# Nanobody substitutions against a YbgC/FadM thioesterase

The starting design was a 114-residue nanobody set against strands and neighboring loops of a YbgC/FadM family acyl-CoA thioesterase from Pseudomonadota. All structures and binding effects here were predicted by computation, and none was measured in a laboratory.

Target sequence: MNELKKEPFVWQLRVYFEDTDAGGVVYHSRYLNFFERARTEMLRAMGVSQTELREKHNLIWVVLDMNVKFRKAARLDDELLVDADLLWVKGVRQGFRQKMTRISDGATVAEAELSAVMLHADSLKPARMPDWIKAELLQNAE

Starting nanobody: QVQLQESGGGLVQAGGSLRLSCAASGSTGRFEMTGWYRQAPGKQREFVAISYRGQDFYAGSVKGRFTISRDNAKNTVYLQMNSLEPEDTAVYYCNVKLRWDYYWGQGTQVTVSA

Predicted structure:
């Protein structure tokens, strides 16, 4: 394999009490928040905040759909690794895959495939992903 | 399919070092995750170190003392253990993840004497 200069993006988080239901497991909607945190931190690792994207580039990034598979329950104090990988770019849309892995046993807890679009922040019309963002995301693939 | 063979365990005095090896066979793919876990008598298996997509993560109790590494050409994962303490005594297991499948080795005993 040819070597890449940048490592794939991975975000580590801990399950807090606020994430769990009365049965001690993570409530299913909280997994969506965990996936979102990873995507937000990926953008920050590229040097761009979502506020900056809006203010400097007139862009916002929105999710159009998400397919989530819940494989194993996460519990209070579990530590999870959440990644985010660009799968495809088709016109103004992009596809991502995310996987959530528990550190304590290596299990896949949840996984998602989603599609997203960039919009012009002022008009809400579709916008193309800037080439520099696309390049950064493709360099993290692997 | 994938078989894992740990080696390098043994008896060592406190303060000493050991290097564990985990050789993988029967695999034609690249591992998404590799790791080391341990189980002391009467306790649950606990995380020690993992390498996931080029990043290494360590349990708090071993951070700074243990180092995970990998030789892709030999399809082998290593755990360098320095400054060993009696509390590190356990059976050490390697684990690899290939897509949806998890594979565990049979373990190697590490015993740290005072």
């Amino acid at each position: 394999m040819n070597e890449l200069k940048k490592e794939p993006f991975v975000w580590q988080l801990r399950v807090y009490f606020e994430d769990t239901d009365a049965g001690g497991v993570v409530y299913h909607s909280r997994y969506l928040n965990f996936f979102e945190r990873a995507r937000t931190e990926m953008l920050r690792a590229m040097g761009v905040s979502q506020t900056e994207l809006r203010e400097k580039h007139n862009l916002i990034w929105v999710v159009l759909d998400m397919n989530v598979k819940f494989r194993k329950a996460a519990r209070l104090d579990d530590e999870l690794l959440v990644d985010a990988d660009l799968l495809w770019v088709k016109g103004v849309r992009q596809g991502f895959r995310q996987k959530m892995t528990r550190i304590s046993d290596g299990a896949t807890v949840a996984e998602a495939e989603l599609s997203a679009v960039m919009l012009h922040a002022d008009s809400l019309k579709p916008a193309r992903m800037p080439d520099w963002i696309k390049a950064e995301l493709l360099q993290n693939a692997e | 399919q994938v078989q894992l063979q740990e080696s390098g365990g043994g008896l060592v005095q406190a303060g000493g070092s050991l290097r564990l090896s985990c050789a993988a066979s029967g695999s034609t793919g690249r591992f998404e995750m590799t790791g080391w876990y341990r189980q002391a008598p009467g306790k649950q298996r606990e995380f020690v170190a993992i390498s996931y997509r080029g990043q290494d993560f360590y349990a708090g109790s071993v951070k700074g003392r243990f180092t995970i590494s990998r030789d892709n050409a030999k399809n082998t994962v290593y755990l360098q253990m320095n400054s060993l303490e009696p509390e590190d005594t356990a059976v050490y297991y390697c684990n690899v993840k290939l897509r949806w499948d998890y594979y565990w080795g049979q373990g190697t005993q590490v015993t740290v004497s005072a």

Numbering runs sequentially along each chain rather than by an antibody scheme. The binder's CDR2 covered the target's Val10 and Leu81 and the acidic Asp83 and Asp85. Its CDR1 reached target Lys99, while CDR3 and the framework lined the target loop from Ile103 to Thr108. Each round altered the best design so far, called the parent.

## Round 1: Arg53 to His

With Arg53 changed to His, the binder was predicted to grip the target worse. This CDR2 arginine had rested against target Pro8 and formed salt bridges with Asp83 and Asp85. The variant could not be placed reliably. Histidine, shorter and mostly neutral, may have lost those bridges without supplying anything in return.

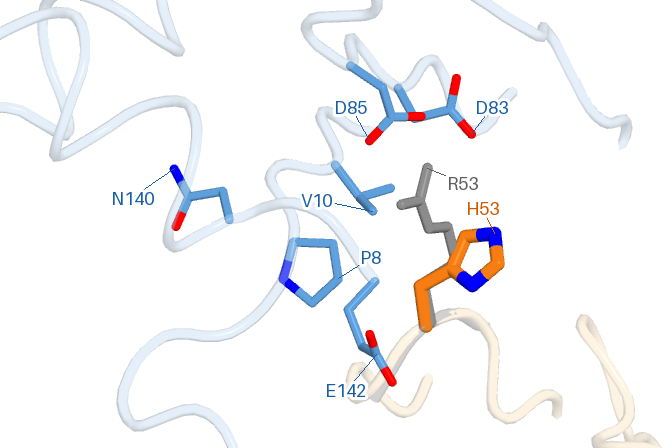
Arg53 to His, laid onto the parent's pose near target Pro8, Asp83 and Asp85, with the old side chain gray, the new one orange and target residues blue. In every panel, a dashed line is a polar contact in that particular model; the text follows the consensus of the predictions, so the two can differ.

## Round 2: Lys97 to Asn

In this binder, Lys97 to Asn boosted predicted binding. The CDR3 lysine had hydrogen-bonded to target Thr108 but sat close to the target's positive Lys99. Asparagine kept that bond and added bonds to Lys99 and the Gly106 backbone. Replacing a repulsion with a hydrogen bond probably explained the gain, and the variant became the parent.

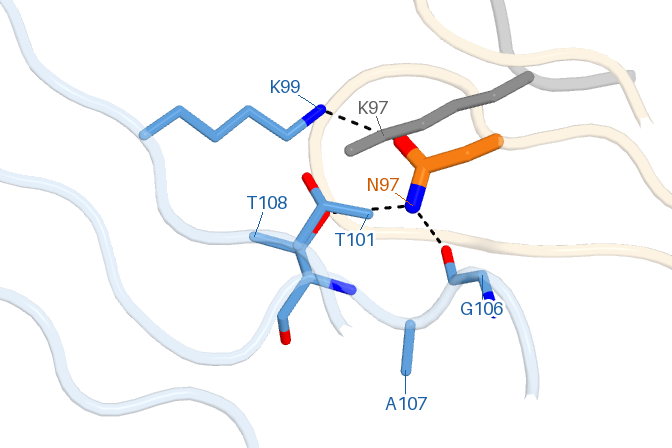
Lys97 to Asn, with target Lys99, Gly106 and Thr108.

## Round 3: Tyr52 to Phe, Arg53 to Lys, Phe57 to Tyr

Together, Tyr52 to Phe, Arg53 to Lys and Phe57 to Tyr reduced predicted affinity. Within CDR2, Lys53 preserved both salt bridges and Tyr57 added contact with target Gln12. Phe52 still touched target Val10 and Leu81 but lost Thr101 and the hydrogen bond to Asp83. The missing hydroxyl was a plausible cause, though it was not tested alone.

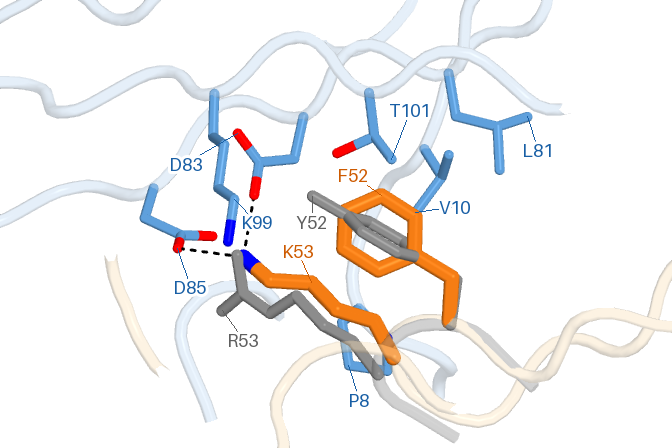
Arg53 to Lys and Tyr52 to Phe, with target Val10, Leu81, Asp83 and Asp85.

## Round 4: Glu32 to Arg, Gly54 to Met, Asn95 to Lys

With Glu32 to Arg, Gly54 to Met and Asn95 to Lys, the modelled grip was far worse. No dependable pose emerged. In the parent, Glu32 of CDR1 had paired with target Arg97 and Lys99, Gly54 had grazed Glu7, and Asn95 of CDR3 had bonded to the Asp105 backbone. Placing arginine opposite two positive residues may have caused repulsion, but the three effects could not be separated.

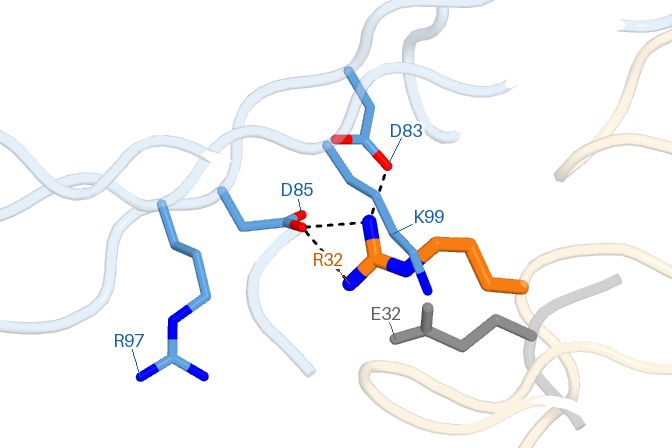
Glu32 to Arg, with target Arg97 and Lys99.

## Round 5: Gly54 to Tyr

In this binder, Gly54 to Tyr did not appreciably alter predicted binding. Where the CDR2 glycine had only brushed target Glu7, the ring lay against both Glu3 and Glu7. Other contacts came and went, suggesting that this edge of the site had room for bulk but offered little reward. The parent was kept.

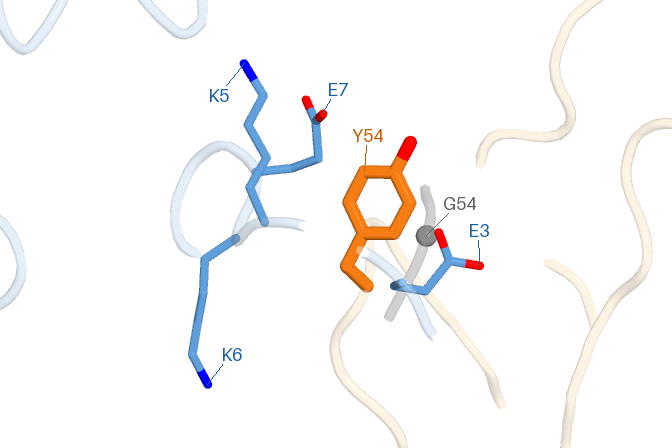
Gly54 to Tyr, with target Glu3 and Glu7.

## Round 6: Asn97 to Gln

The Asn97 to Gln substitution was about neutral for predicted affinity. The longer amide retained the bonds to target Lys99, Thr108 and the Gly106 backbone and also reached Thr101, while binder Glu32 lost its bridge to target Arg97. Either uncharged amide seemed to suit the position, and asparagine stayed.

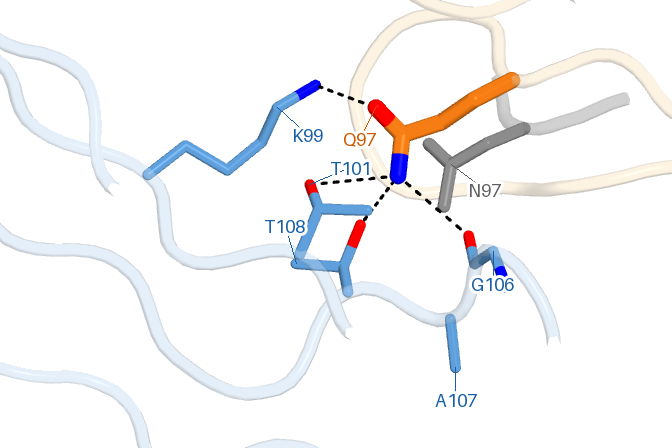
Asn97 to Gln, with target Lys99, Thr101, Gly106 and Thr108.

## Round 7: Glu32 to Asp

With Glu32 shortened to Asp, the binder was expected to grip better. Aspartate kept the salt bridge to target Lys99 and gave up the one to Arg97. Binder Arg53 also ceased to sit near that target arginine. Relief of this repulsion may have helped, although the contacts did not fully explain the gain. Asp32 was carried forward.

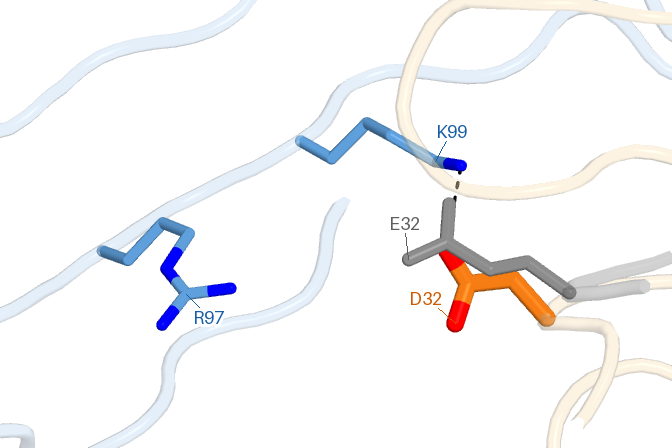
Glu32 to Asp, with target Arg97 and Lys99.

## Round 8: Arg30 to Ile, Asp32 to Gln, Tyr52 to Trp

Combining Arg30 to Ile, Asp32 to Gln and Tyr52 to Trp sharply reduced predicted binding. The model found no convincing placement. The two CDR1 substitutions removed the charges that had paired Arg30 with target Glu142 and Asp32 with target Lys99. Tryptophan was also bulkier than Tyr52 and lacked the hydroxyl for bonding to target Asp83 and Thr101. Any of these could have contributed.

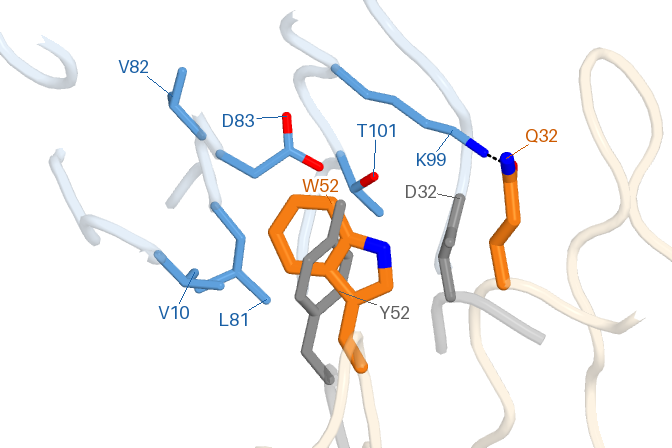
Tyr52 to Trp and Asp32 to Gln, with target Leu81, Asp83, Lys99 and Thr101.

## Round 9: Gly54 to Ser

The Gly54 to Ser substitution left computed affinity essentially unchanged. Serine made fuller contact with target Glu7 than glycine had, but as with tyrosine, this peripheral contact seemed to count for little. Glycine remained in the parent.

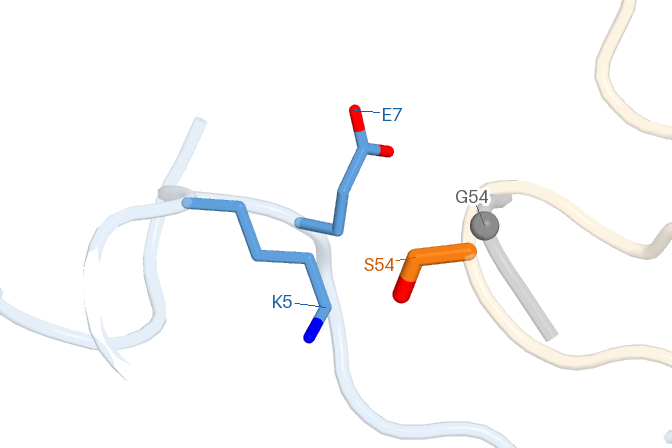
Gly54 to Ser, with target Lys5 and Glu7.

## Round 10: Tyr52 to Ile

With Tyr52 replaced by Ile, the binder was predicted to hold the target less well. Isoleucine preserved the hydrophobic contacts with target Val10 and Leu81 but lost both packing and hydrogen bonds at Asp83 and Thr101. This single substitution suggested that covering the hydrophobic patch was not enough without also reaching its polar border.

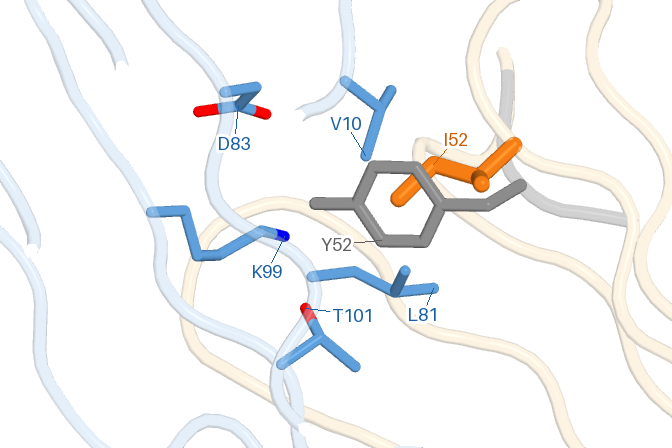
Tyr52 to Ile, with target Val10, Leu81, Asp83 and Thr101.

## Round 11: Gly54 to Ser, Trp100 to Ser, Tyr102 to Asn

In this binder, Gly54 to Ser, Trp100 to Ser and Tyr102 to Asn together boosted modelled binding. In CDR3, Trp100 had leaned on target Arg71 and Glu111, and Tyr102 had contacted Lys72 and Ala107. Ser100 instead hydrogen-bonded to Glu111 and, through its backbone, to Thr108, while Asn102 bonded to the backbone of Gly106 and Ala107.

Ser54 made no lasting contact and had been neutral alone, so the gain probably came from CDR3, where small polar residues may have fitted the target loop more closely. All three were carried forward.

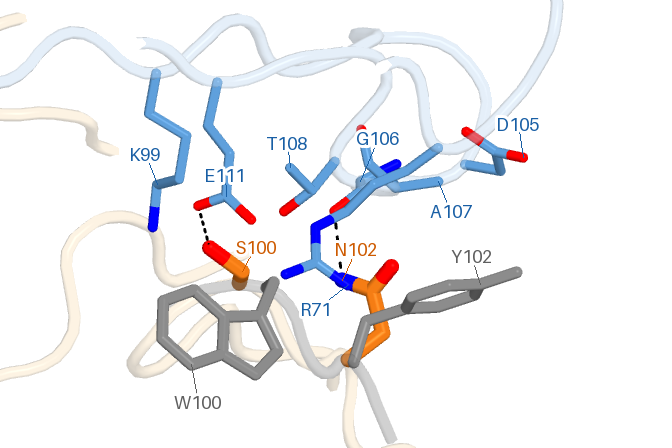
Tyr102 to Asn and Trp100 to Ser, with target Gly106, Ala107, Thr108 and Glu111.

## Round 12: Asn97 to Gln

On the new parent, Asn97 to Gln was again neutral with respect to predicted affinity. Glutamine kept the bonds to target Lys99 and Thr108 and gained one to Thr101, but lost the one to Gly106. Binder Asn102 also lost its bond to target Ala107. The exchanges apparently balanced, and Asn97 stayed.

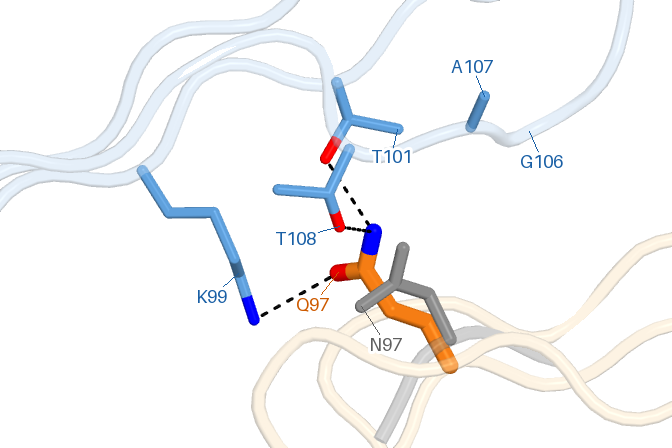
Asn97 to Gln, with target Lys99, Thr101, Gly106 and Thr108.

## Round 13: Tyr52 to Phe, Asp56 to Pro, Phe57 to Leu

With Tyr52 to Phe, Asp56 to Pro and Phe57 to Leu, the computed grip was worse. Phe52 retained the tyrosine's packing but not its bond to target Asp83. Leu57 touched target Ile103 in place of Val10, Gln12 and Leu81. Position 56 had no steady contact before or after, though proline could have constrained CDR2. The lost hydroxyl and lost ring were both plausible causes.

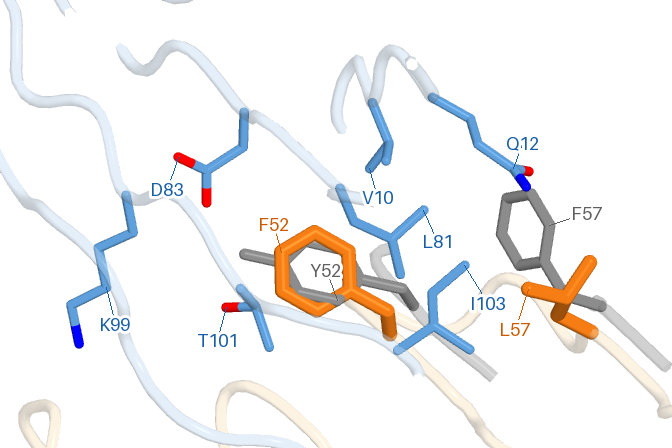
Tyr52 to Phe and Phe57 to Leu, with target Gln12, Leu81, Asp83 and Ile103.

## Round 14: Ile50 to Asp, Tyr52 to Ser, Ser100 to Asp

The set of Ile50 to Asp, Tyr52 to Ser and Ser100 to Asp greatly reduced predicted binding. The pose became uncertain. Judging from the parent, Asp50 put a charge where CDR2 had met the hydrophobic target Ile103, Ser52 removed the ring covering Val10 and Leu81, and Asp100 brought an acid toward Glu111. Each looked unfavorable, but none was isolated.

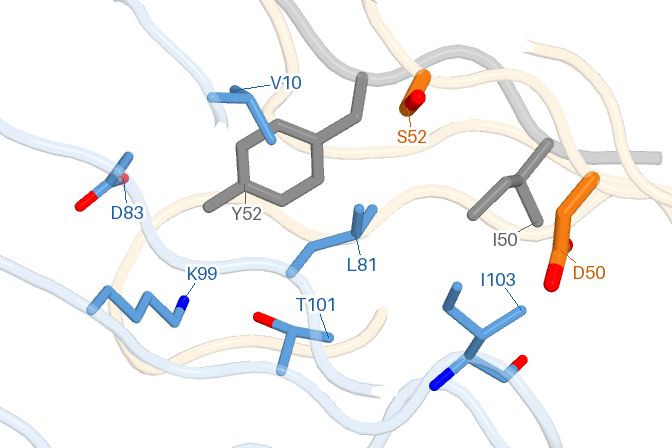
Tyr52 to Ser and Ile50 to Asp, with target Val10, Leu81, Asp83 and Ile103.

## Round 15: Ser54 to Asn

The Ser54 to Asn substitution had little effect on expected affinity. Asparagine touched and hydrogen-bonded to target Glu7, where serine had made no steady contact. A bond at this edge may have been worth little more than one to water. Serine was kept.

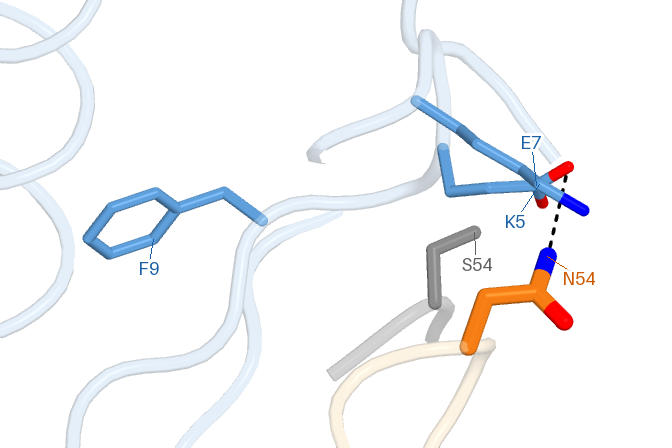
Ser54 to Asn, with target Lys5, Glu7 and Phe9.

## Round 16: Tyr52 to Arg

With Tyr52 changed to Arg, the binder was predicted to grip worse. Arginine still touched target Val10 and Leu81 and formed a salt bridge with Asp83, but it lost Thr101, and CDR3 lost two hydrogen bonds to the target loop. A flexible charged chain apparently could not replace the flat ring and its hydroxyl.

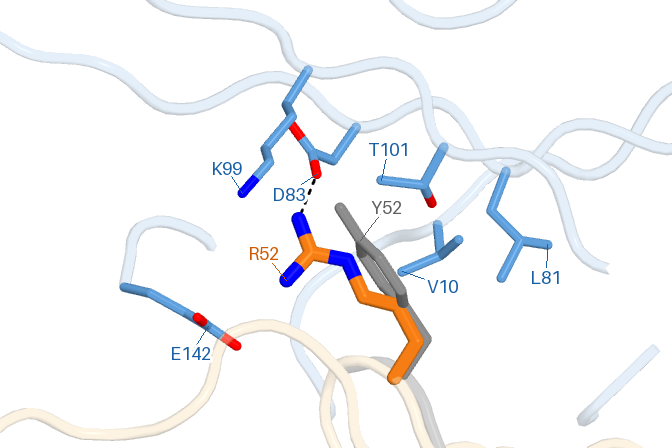
Tyr52 to Arg, with target Val10, Leu81, Asp83 and Thr101.

## Round 17: Arg53 to Tyr, Phe57 to Tyr, Arg99 to Gly

In this binder, Arg53 to Tyr, Phe57 to Tyr and Arg99 to Gly jointly boosted predicted binding. Tyr53 gave up the salt bridges to target Asp83 and Asp85 and lay against Glu7 and Pro8. Tyr57 kept Gln12 and Leu81 but left Val10. In CDR3, Arg99 had scarcely reached the target's Lys99, whereas Gly99 made backbone hydrogen bonds to both it and Thr108.

New ring packing and a closer backbone approach may have outweighed the lost bridges, although no single substitution could be credited. The variant became the parent.

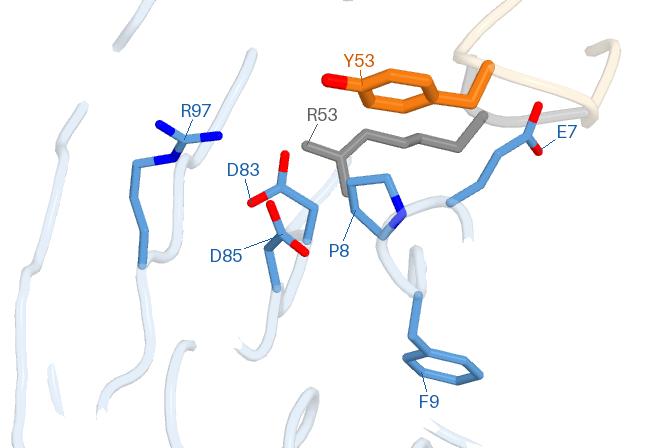
Arg53 to Tyr, with target Glu7, Pro8, Asp83 and Asp85.

## Round 18: Ile50 to Tyr, Tyr53 to Phe, Gly99 to Glu

Taken together, Ile50 to Tyr, Tyr53 to Phe and Gly99 to Glu were about neutral for modelled affinity. Tyr50 contacted target Leu81 and Gly106 instead of Ile103, and Phe53 stayed against Glu7 and Pro8. Glu99 lost the glycine's backbone bonds. Elsewhere, binder Asp32 lost its bridge to target Lys99, while Ser100 regained Thr108 and Glu111. Gains and losses may have cancelled, and the parent was retained.

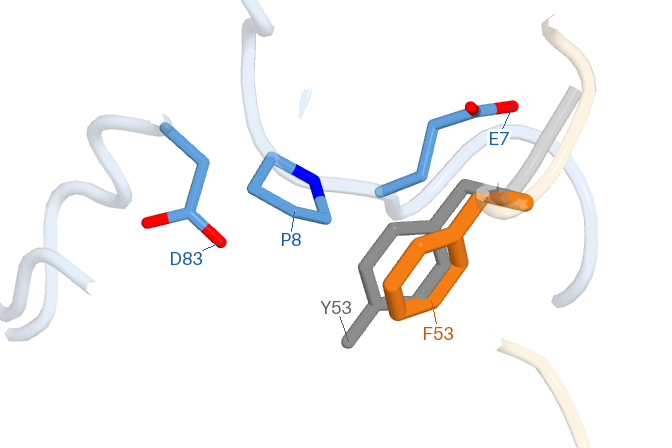
Tyr53 to Phe, with target Glu7, Pro8 and Asp83.

## The final design

The best design came from round 17. It had a confidently modelled interface and was predicted to bind far better than the start. Its new residues were Asp32, Tyr53, Ser54, Tyr57, Asn97, Gly99, Ser100 and Asn102.

Final nanobody: QVQLQESGGGLVQAGGSLRLSCAASGSTGRFDMTGWYRQAPGKQREFVAISYYSQDYYAGSVKGRFTISRDNAKNTVYLQMNSLEPEDTAVYYCNVNLGSDNYWGQGTQVTVSA

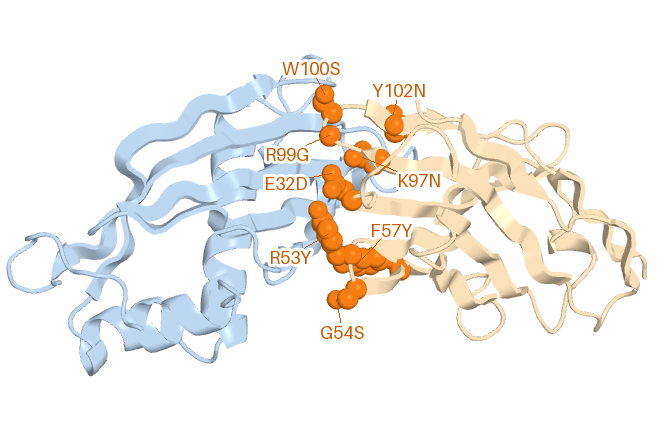
The final complex, with the target pale blue, the binder pale orange and side chains that differ from the start as orange spheres.

## What the target wanted from a binder

The predictions favored Tyr52 at the center, with its ring over target Val10 and Leu81 and its hydroxyl bonded to Asp83. Every variant that replaced it fared worse. The best design flanked it with aromatic rings at binder position 53, against target Glu7 and Pro8, and at 57, against Gln12 and Leu81. Binder Phe47 and Ile50 covered target Ile103, and Tyr37 bonded to that loop's backbone. Position 54 accepted varied side chains with little effect.

Near target Lys99, the predictions favored a short acid at binder position 32 and an uncharged amide at 97. Along the target loop, they favored small or polar CDR3 residues able to bond with the backbone, although Gly99, Ser100 and Asn102 were only introduced in combinations.

The clearest things to avoid were replacing Tyr52 and placing a positive side chain close to target Lys99. Histidine at binder position 53 was also disfavored, as was, less certainly, an acid facing target Ile103. Extra hydrogen bonds or salt bridges did not by themselves ensure better predicted binding.